Refining a nanobody against the iron-binding protein IscA

The target is the iron-binding protein IscA: MAISMTEAAAQHVRRSLDGRGKGDGIRLGVRTTGCSGLAYVLEFVDEISEDDQVFESHGEKVIIDPKSLAYLDGTELDFVKEGLNEGFKFNNPNVRGECGCGESFNV

The starting binder is a nanobody, numbered sequentially along its chain: EVQLVESGGGLVQAGGSLRLFCAASGFTVSDVIMAWLRQAPGKRREWVALIYPDGRLSYADSVKDRFTISRDNAKNTVSLQMNSLKPEDTAIYFCARIIPTEPVLWGQGTQVTVSS

Predicted starting complex, target first:
């Protein structure tokens, strides 16, 4: 089982890291919400800890902690444009439901 | 009061089999995500297998088709059947409980050593 990125997502991560001038990759995680469960968290990573799991797609690293991995296993991180808007998309096979607001999910 | 206790580790020859057990107290194993992870000397702790409340299973690619996670709700235990063991499987194996709102609960670990 793995976490992966599309080529589009990896290119965006690369551009962002180049703009920062530092970083080892992107952390994908989850946090609890007041709405109905879990929300995705994305952060650029300057240090990878001993407990982190590291996955590589298209030359870029996705870093994830063991707790988050249980909720995100098999997720593909994509980057999409819809008109003038653009952002990351999470293709997560573990999702059982989403909040009506669309900002959180359950597994 | 809430505990996980792993057992069943030991020394086994390559190609052999071993079954690990995780006894849980203070919560019901079928209500939460349960997992096995392992840590070899000098390595990061790595994910091995998951069992979800609905019974869905997931395995790391390195153990797929050789290891089987299962759950015995009557005994409130989780097990890991390990077949076709390789020296690379040598590690301390940890049982874990995963709940969104709490830190991961780990057991003490049980040592598995696979000799070539």
């Amino acid at each position: 089982m793995a976490i992966s990125m599309t080529e589009a997502a990896a290119q965006h991560v690369r551009r962002s890291l180049d703009g920062r001038g530092k970083g080892d990759g992107i952390r994908l995680g989850v946090r609890t919400t007041g709405c109905s469960g879990l929300a995705y968290v994305l952060e650029f990573v300057d240090e990878i800890s001993e407990d982190d799991q590291v996955f590589e797609s298209h030359g870029e690293k996705v870093i994830i902690d063991p707790k988050s991995l249980a909720y995100l296993d098999g997720t593909e991180l994509d980057f999409v444009k819809e008109g003038l808007n653009e952002g990351f998309k999470f293709n997560n096979p573990n999702v059982r439901g989403e909040c009506g607001c669309g900002e959180s999910f359950n597994v | 009061e809430v505990q996980l206790v792993e057992s069943g580790g030991g020394l086994v020859q390559a190609g052999g089999s071993l079954r690990l057990f995780c006894a849980a107290s203070g919560f019901t194993v079928s209500d939460v995500i349960m997992a096995w992870l392992r840590q070899a000397p000098g390595k990061r702790r790595e994910w091995v297998a998951l069992i979800y409340p609905d019974g869905r299973l997931s395995y790391a690619d390195s153990v797929k088709d050789r290891f089987t996670i299962s759950r015995d709700n009557a005994k409130n235990t989780v097990s890991l059947q390990m077949n076709s063991l390789k020296p690379e499987d040598t590690a301390i194996y940890f049982c874990a409980r995963i709940i969104p709102t709490e830190p991961v609960l780990w057991g003490q670990g049980t040592q598995v050593t696979v000799s070539s």

All structures and binding effects described here are computed predictions, not measurements.

The first round tries Tyr59Val + Val104Phe. The binder's Tyr59, in CDR2, shares a backbone hydrogen bond with the target's Met1, and Val104, in CDR3, rests against the target's Lys67. The predicted effect is a looser hold. The variant has no reliable pose, so its contacts cannot explain the loss. A phenyl ring may crowd the space beside Lys67, but either replacement could be responsible, and both are dropped.

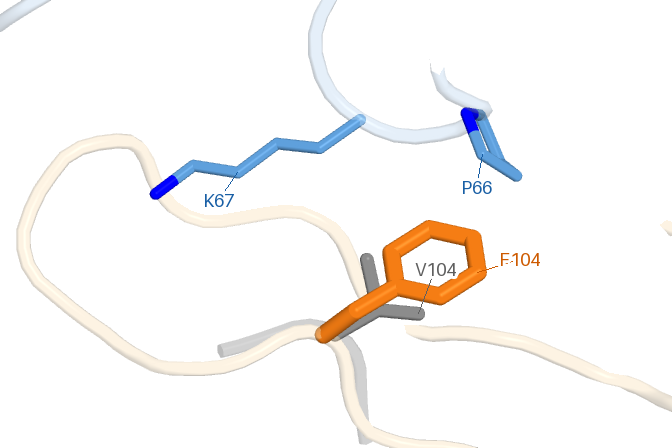
Val104Phe near the target's Pro66 and Lys67, with the variant overlaid on the earlier pose, the old side chain gray, the new one orange and target residues blue. These views use one predicted model apiece and draw its polar contacts as dashes; the description keeps to bonds found in a majority of the models.

Next comes Tyr52Ser + Ser58Val, both in CDR2. Tyr52 hydrogen-bonds to the backbone of the target's Ala70, while Ser58 touches the target's Met1 and hydrogen-bonds to its Asp73. Judged against the starting design, the modelled hold is looser, and the pair is discarded. The pose is again uncertain. Serine may be too short to reach Ala70, and valine has no hydroxyl to offer Asp73.

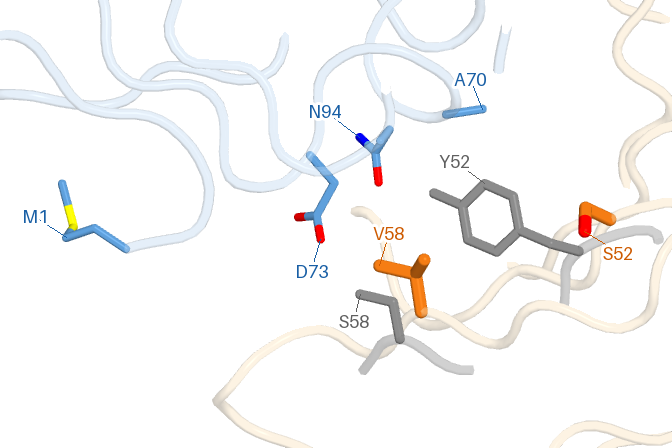
Tyr52Ser + Ser58Val beside the target's Met1, Ala70, Asp73 and Asn94.

The third round is Tyr52Lys + Pro100Leu. Tyr52 bonds to the target's Ala70, and Pro100, in CDR3, lies against the target's Tyr71 while making a backbone hydrogen bond to its Lys67. Taken together, the replacements are predicted to favor binding, and the variant becomes the best design so far. Lys52 forms a salt bridge with the target's Asp73. Leu100 keeps proline's contacts and also reaches the target's Val30 and Arg31. Elsewhere, the binder's Arg45 gains a salt bridge to Asp51, while its Trp47 and Ile98 lose touch with Met1 and Tyr71, respectively. Both charge pairing and added nonpolar burial plausibly help.

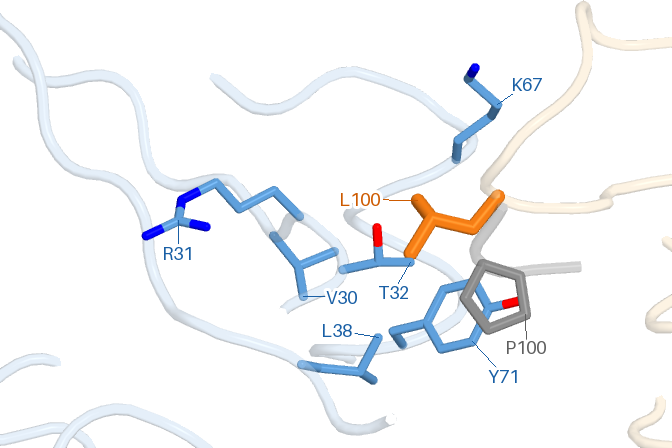
Pro100Leu among the target's Val30, Arg31, Thr32, Leu38, Lys67 and Tyr71.

Arg56Met + Leu100Tyr follows. Arg56, in CDR2, sits close to the like charge of the target's Arg96, and Leu100 lies against the target's Val30, Arg31 and Tyr71. In the prediction, this pair compromises binding, so it is set aside. Met56 only grazes the target's Asn94. Tyr100 spreads onto the target's Thr32, Leu38 and Lys67 and hydrogen-bonds to the backbone of Val30. These contacts do not explain the decline, a reminder that touching more of a target need not improve a design.

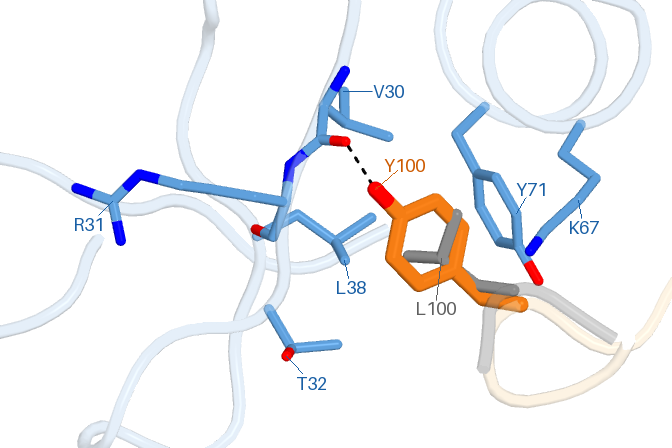
Leu100Tyr with the target's Val30, Arg31, Thr32, Leu38, Lys67 and Tyr71.

The fifth round tests Ile99Val, at a CDR3 residue that only brushes the target's Lys67. It makes for an essentially unchanged binder in the model, and isoleucine stays. Val99 lightly touches the target's Lys67 and Tyr71. With so little contact at this position, losing a methyl group probably costs little.

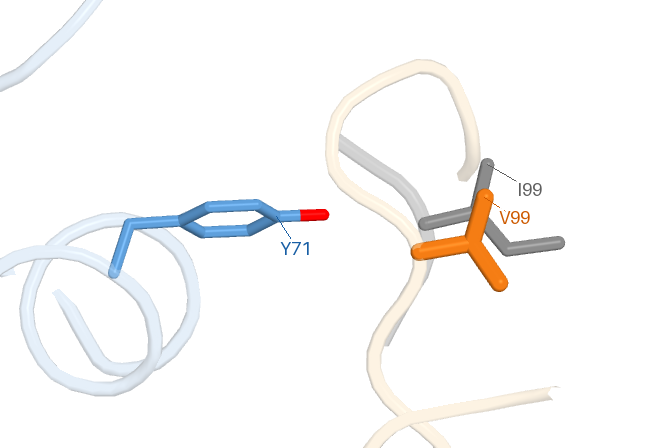
Ile99Val near the target's Tyr71.

Pro103Glu + Val104Ile alters the end of CDR3, where Pro103 skims the target's Lys67 and Val104 leans on it. The variant is predicted to behave as an improved binder and becomes the best design so far. Glu103 finds no lasting partner, while Ile104 covers both Pro66 and Lys67 in the target's helix. The slightly longer side chain may fill this surface better, although replacing proline could also relax the loop, and the two effects cannot be separated.

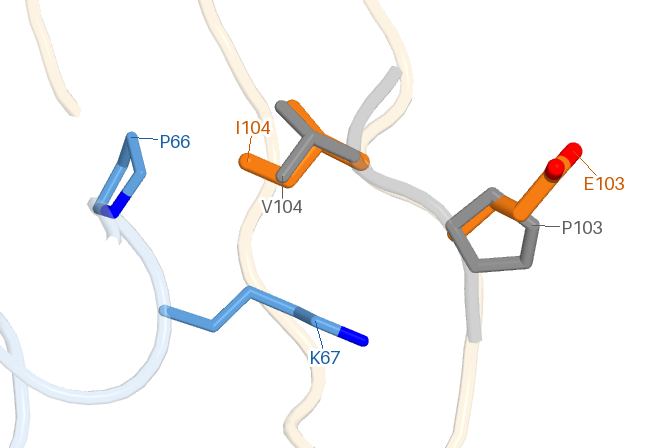
Pro103Glu + Val104Ile beside the target's Pro66 and Lys67.

The seventh round is Lys52Tyr + Leu100Pro. Lys52 now pairs with the target's Asp73 and hydrogen-bonds to its Asn94, while Leu100 contacts its Val30, Tyr71 and Lys67. The computed hold becomes much looser, and the variant is dropped. These starting residues resume their old contacts, giving up Asp73, Asn94 and Val30, and the binder's Asp61 also leaves the target's Met1. The reversal supports the value of Lys52 and Leu100 as a pair, without dividing the credit.

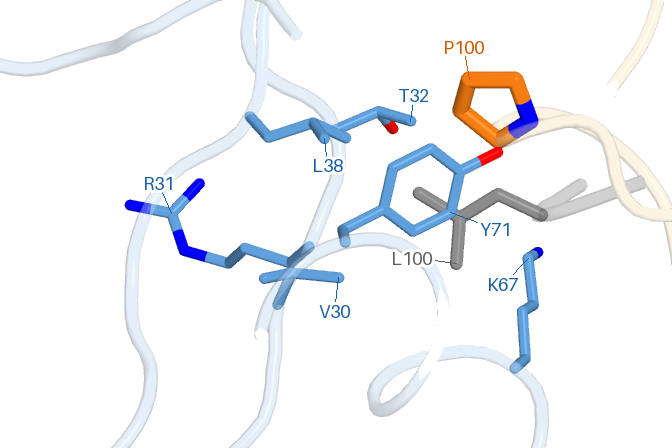
Leu100Pro facing the target's Val30, Arg31, Thr32, Leu38, Lys67 and Tyr71.

In Ile33Thr + Ile99Leu, the CDR1 residue Ile33 starts out against the target's Ala70 and Tyr71, while Ile99 makes only glancing contact with its Lys67 and Tyr71. Compared with the best design so far, the predicted hold is far looser, and neither replacement is kept. No dependable pose emerges. A smaller, polar threonine may cover the helix's nonpolar face poorly, though leucine could also disturb CDR3.

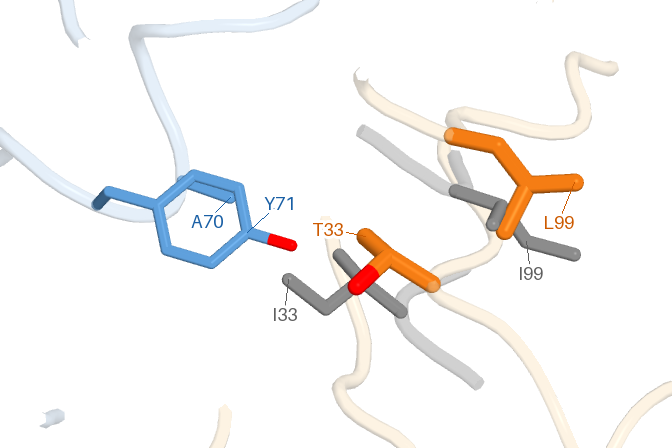
Ile33Thr + Ile99Leu near the target's Ala70 and Tyr71.

The ninth round combines Leu100Met + Ile104Glu. Leu100 rests on the target's Val30 and Tyr71, and Ile104 on its Pro66 and Lys67. Together, the replacements are predicted to disfavor binding strongly, and they are discarded. The binder's placement is uncertain. Glutamate might seem a natural partner for Lys67, but it puts a charge where a hydrocarbon side chain lay against the helix. Methionine's flexibility may add to the cost.

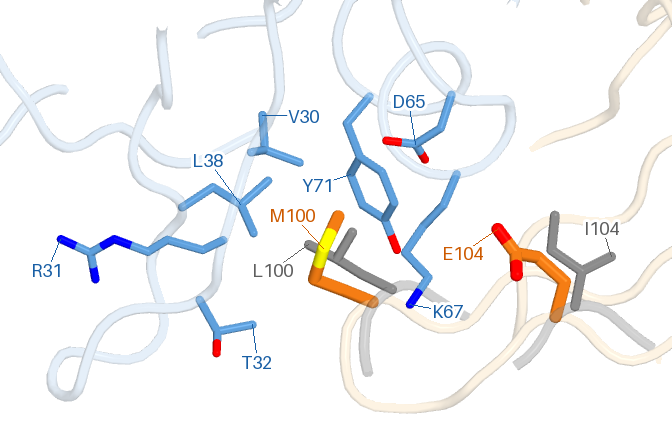
Leu100Met + Ile104Glu with the target's Val30, Leu38, Asp65, Lys67 and Tyr71.

Lys52Thr + Ser58Arg involves CDR2 residues that both bond to the target's Asp73, with Lys52 also reaching its Asn94. According to the model, the pair compromises binding, so it is not adopted. Thr52 has no stable contact, and Arg58 takes over the bonds to Asp73 and Asn94. The binder's Arg44 and Trp47 also lose contact with the target's Ile48 and Ala2, respectively. A salt bridge evidently can be made from either position, but the original arrangement may seat the binder better.

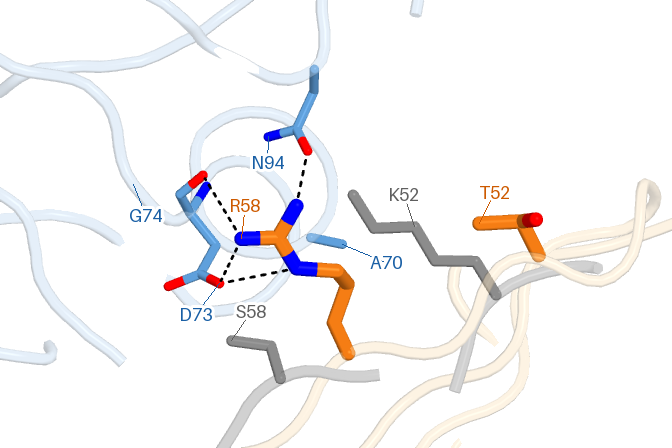
Lys52Thr + Ser58Arg around the target's Ala70, Asp73, Gly74 and Asn94.

The eleventh round tries Ile99Thr + Leu100Pro. Ile99 lightly touches the target's Lys67 and Tyr71, while Leu100 extends to its Val30. The combination makes for a worse predicted binder and is dropped. Thr99 adds a backbone hydrogen bond to Lys67, but Pro100 again falls short of Val30, and contacts around the target's N-terminus rearrange. The decline is milder than when proline came with Tyr52, which hints that keeping Lys52 helps.

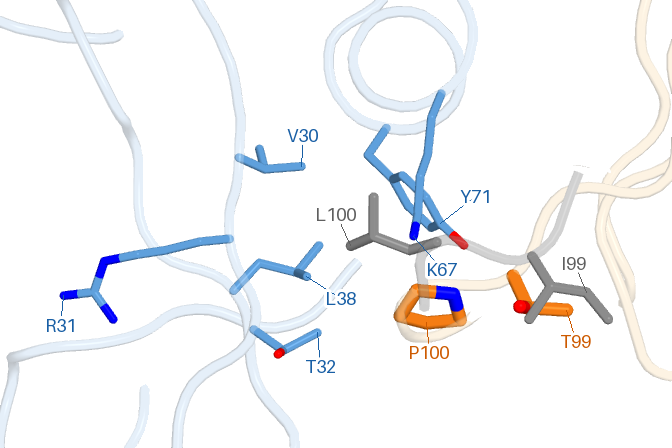
Ile99Thr + Leu100Pro beside the target's Val30, Leu38, Lys67 and Tyr71.

Leu100Ile + Ile104Phe changes the binder's contacts with the target's Val30 and Tyr71 and with its Pro66 and Lys67. In the computation, the variant behaves as a severely compromised binder, and it is set aside. Ile100 keeps leucine's partners and adds the target's Leu38 and a backbone hydrogen bond to Tyr71, while Phe104 still meets Pro66 and Lys67. Farther away, however, the salt bridge from the binder's Lys52 to Asp73 disappears. Altered side-chain shapes in CDR3 may shift the binder enough to disturb CDR2.

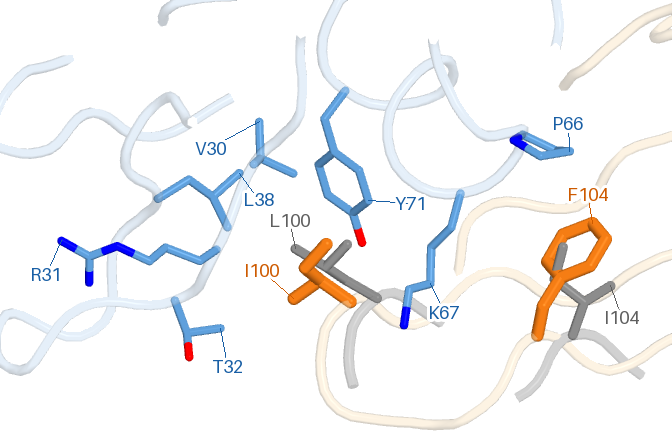
Leu100Ile + Ile104Phe among the target's Val30, Leu38, Pro66, Lys67 and Tyr71.

The thirteenth round is Ile98Glu + Glu102Ser, both in CDR3. Ile98 sits against the target's Lys67 and Ala70, and Glu102 makes a backbone hydrogen bond to that lysine. The expected effect is a much looser hold, so both original residues remain. The variant has no trustworthy pose. Burying a carboxylate against the helix is a likely penalty, although a contribution from Ser102 cannot be excluded.

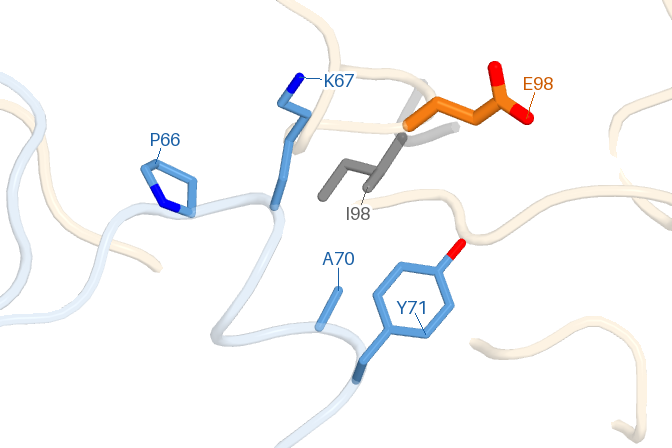
Ile98Glu near the target's Pro66, Lys67, Ala70 and Tyr71, with the variant overlaid on the earlier pose.

Leu50Ile + Ile98Tyr comes next. Leu50, in CDR2, touches the target's Ala70, which Ile98 also contacts along with Lys67. Set against the best design so far, the modelled hold is far looser, and the pair is discarded. Once more, no pose is reliable. Tyrosine may be too bulky at position 98, or isoleucine's branch near the backbone may fit poorly at position 50.

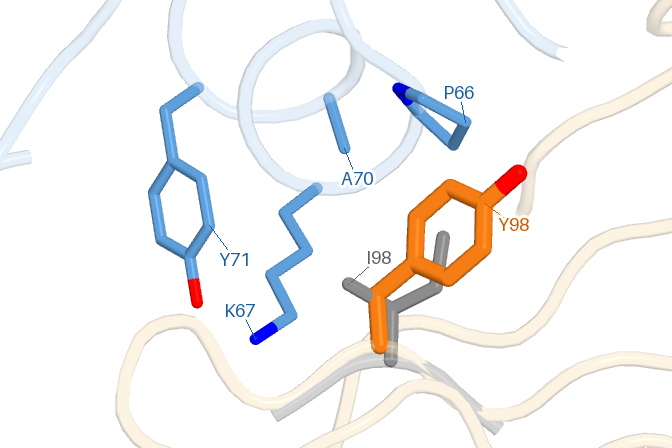
Ile98Tyr beside the target's Pro66, Lys67, Ala70 and Tyr71.

The fifteenth round tests Ile99Glu, where isoleucine just grazes the target's Lys67 and Tyr71. Taken on its own, the replacement is predicted to disfavor binding and is not kept. Glu99 only brushes Lys67, forming no salt bridge. Since valine is tolerated here, a branched nonpolar residue may help support the loop, though the contacts leave the cause open.

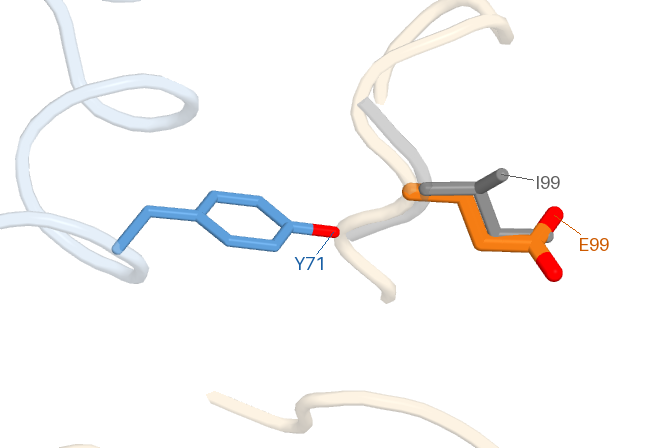
Ile99Glu near the target's Tyr71.

Arg56Met + Leu100Thr replaces an arginine now hydrogen-bonded to the target's Asn94 and the leucine lying on its Val30 and Tyr71. The prediction is that binding is badly compromised, and the variant is dropped. Met56 scarcely reaches Asn94, Thr100 keeps Lys67 and Tyr71 but loses Val30, and the salt bridge between the binder's Lys52 and Asp73 breaks. Met56 fared less poorly alongside Tyr100, albeit in an earlier design, suggesting that a small polar residue at position 100 adds to the loss.

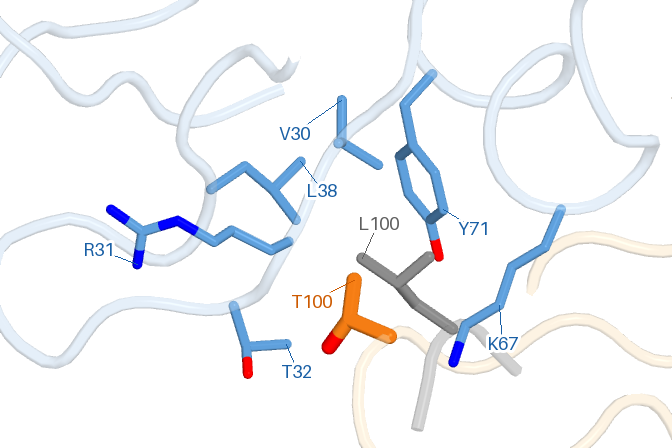
Leu100Thr with the target's Val30, Arg31, Thr32, Leu38, Lys67 and Tyr71.

The seventeenth round tries Leu50Phe, at the CDR2 residue resting on the target's Ala70. It makes for a much better predicted binder and is carried forward. Phe50 contacts the target's Leu69 as well as Ala70, and the binder's Leu100 now also presses against Lys67. Because this replacement comes alone, the gain belongs to it. The ring probably fills nonpolar space beside the helix that leucine left open.

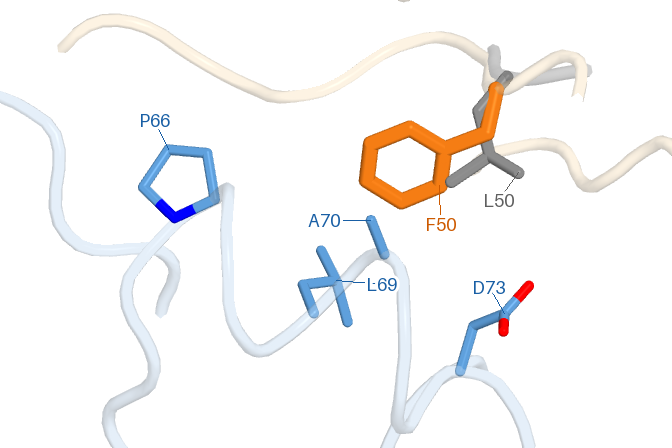
Leu50Phe beside the target's Pro66, Leu69, Ala70 and Asp73.

The best design overall carries Leu50Phe + Tyr52Lys + Pro100Leu + Pro103Glu + Val104Ile. It has a confidently modelled interface and is predicted to bind far better than the starting nanobody.

Its sequence is: EVQLVESGGGLVQAGGSLRLFCAASGFTVSDVIMAWLRQAPGKRREWVAFIKPDGRLSYADSVKDRFTISRDNAKNTVSLQMNSLKPEDTAIYFCARIILTEEILWGQGTQVTVSS

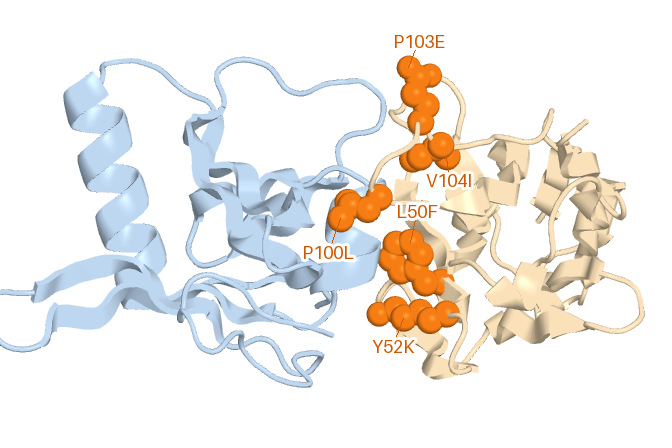
The final complex, with the target pale blue, the binder pale orange and the side chains that differ from the start shown as orange spheres.

The predictions favor a binder that covers the target's helix from Pro66 to Tyr71 with well-fitted nonpolar side chains. The clearest preference is for phenylalanine at binder position 50, over Leu69 and Ala70. Isoleucines at 33, 98 and 104 complete the cover, and leucine at 100 spans from Tyr71 to the target's Val30. Backbone hydrogen bonds from positions 100 and 102 hold Lys67.

Around this core, the favored design places Lys52 and Ser58 against the target's Asp73, and Asp54 against its Arg96. Arg56 remains despite that nearby positive charge. In the framework, Gln39, Arg44 and Arg45 meet the target's acidic loop from Glu50 to Asp52, and Trp47 lies against its Gln53 and Leu69.

The predictions argue against glutamate at binder position 99, where isoleucine or valine serves. More tentatively, because these replacements came in pairs, they discourage charged or aromatic residues at 98 and 104, threonine at 33, departures from leucine at 100, and changes that cost Lys52 its salt bridge with the target's Asp73.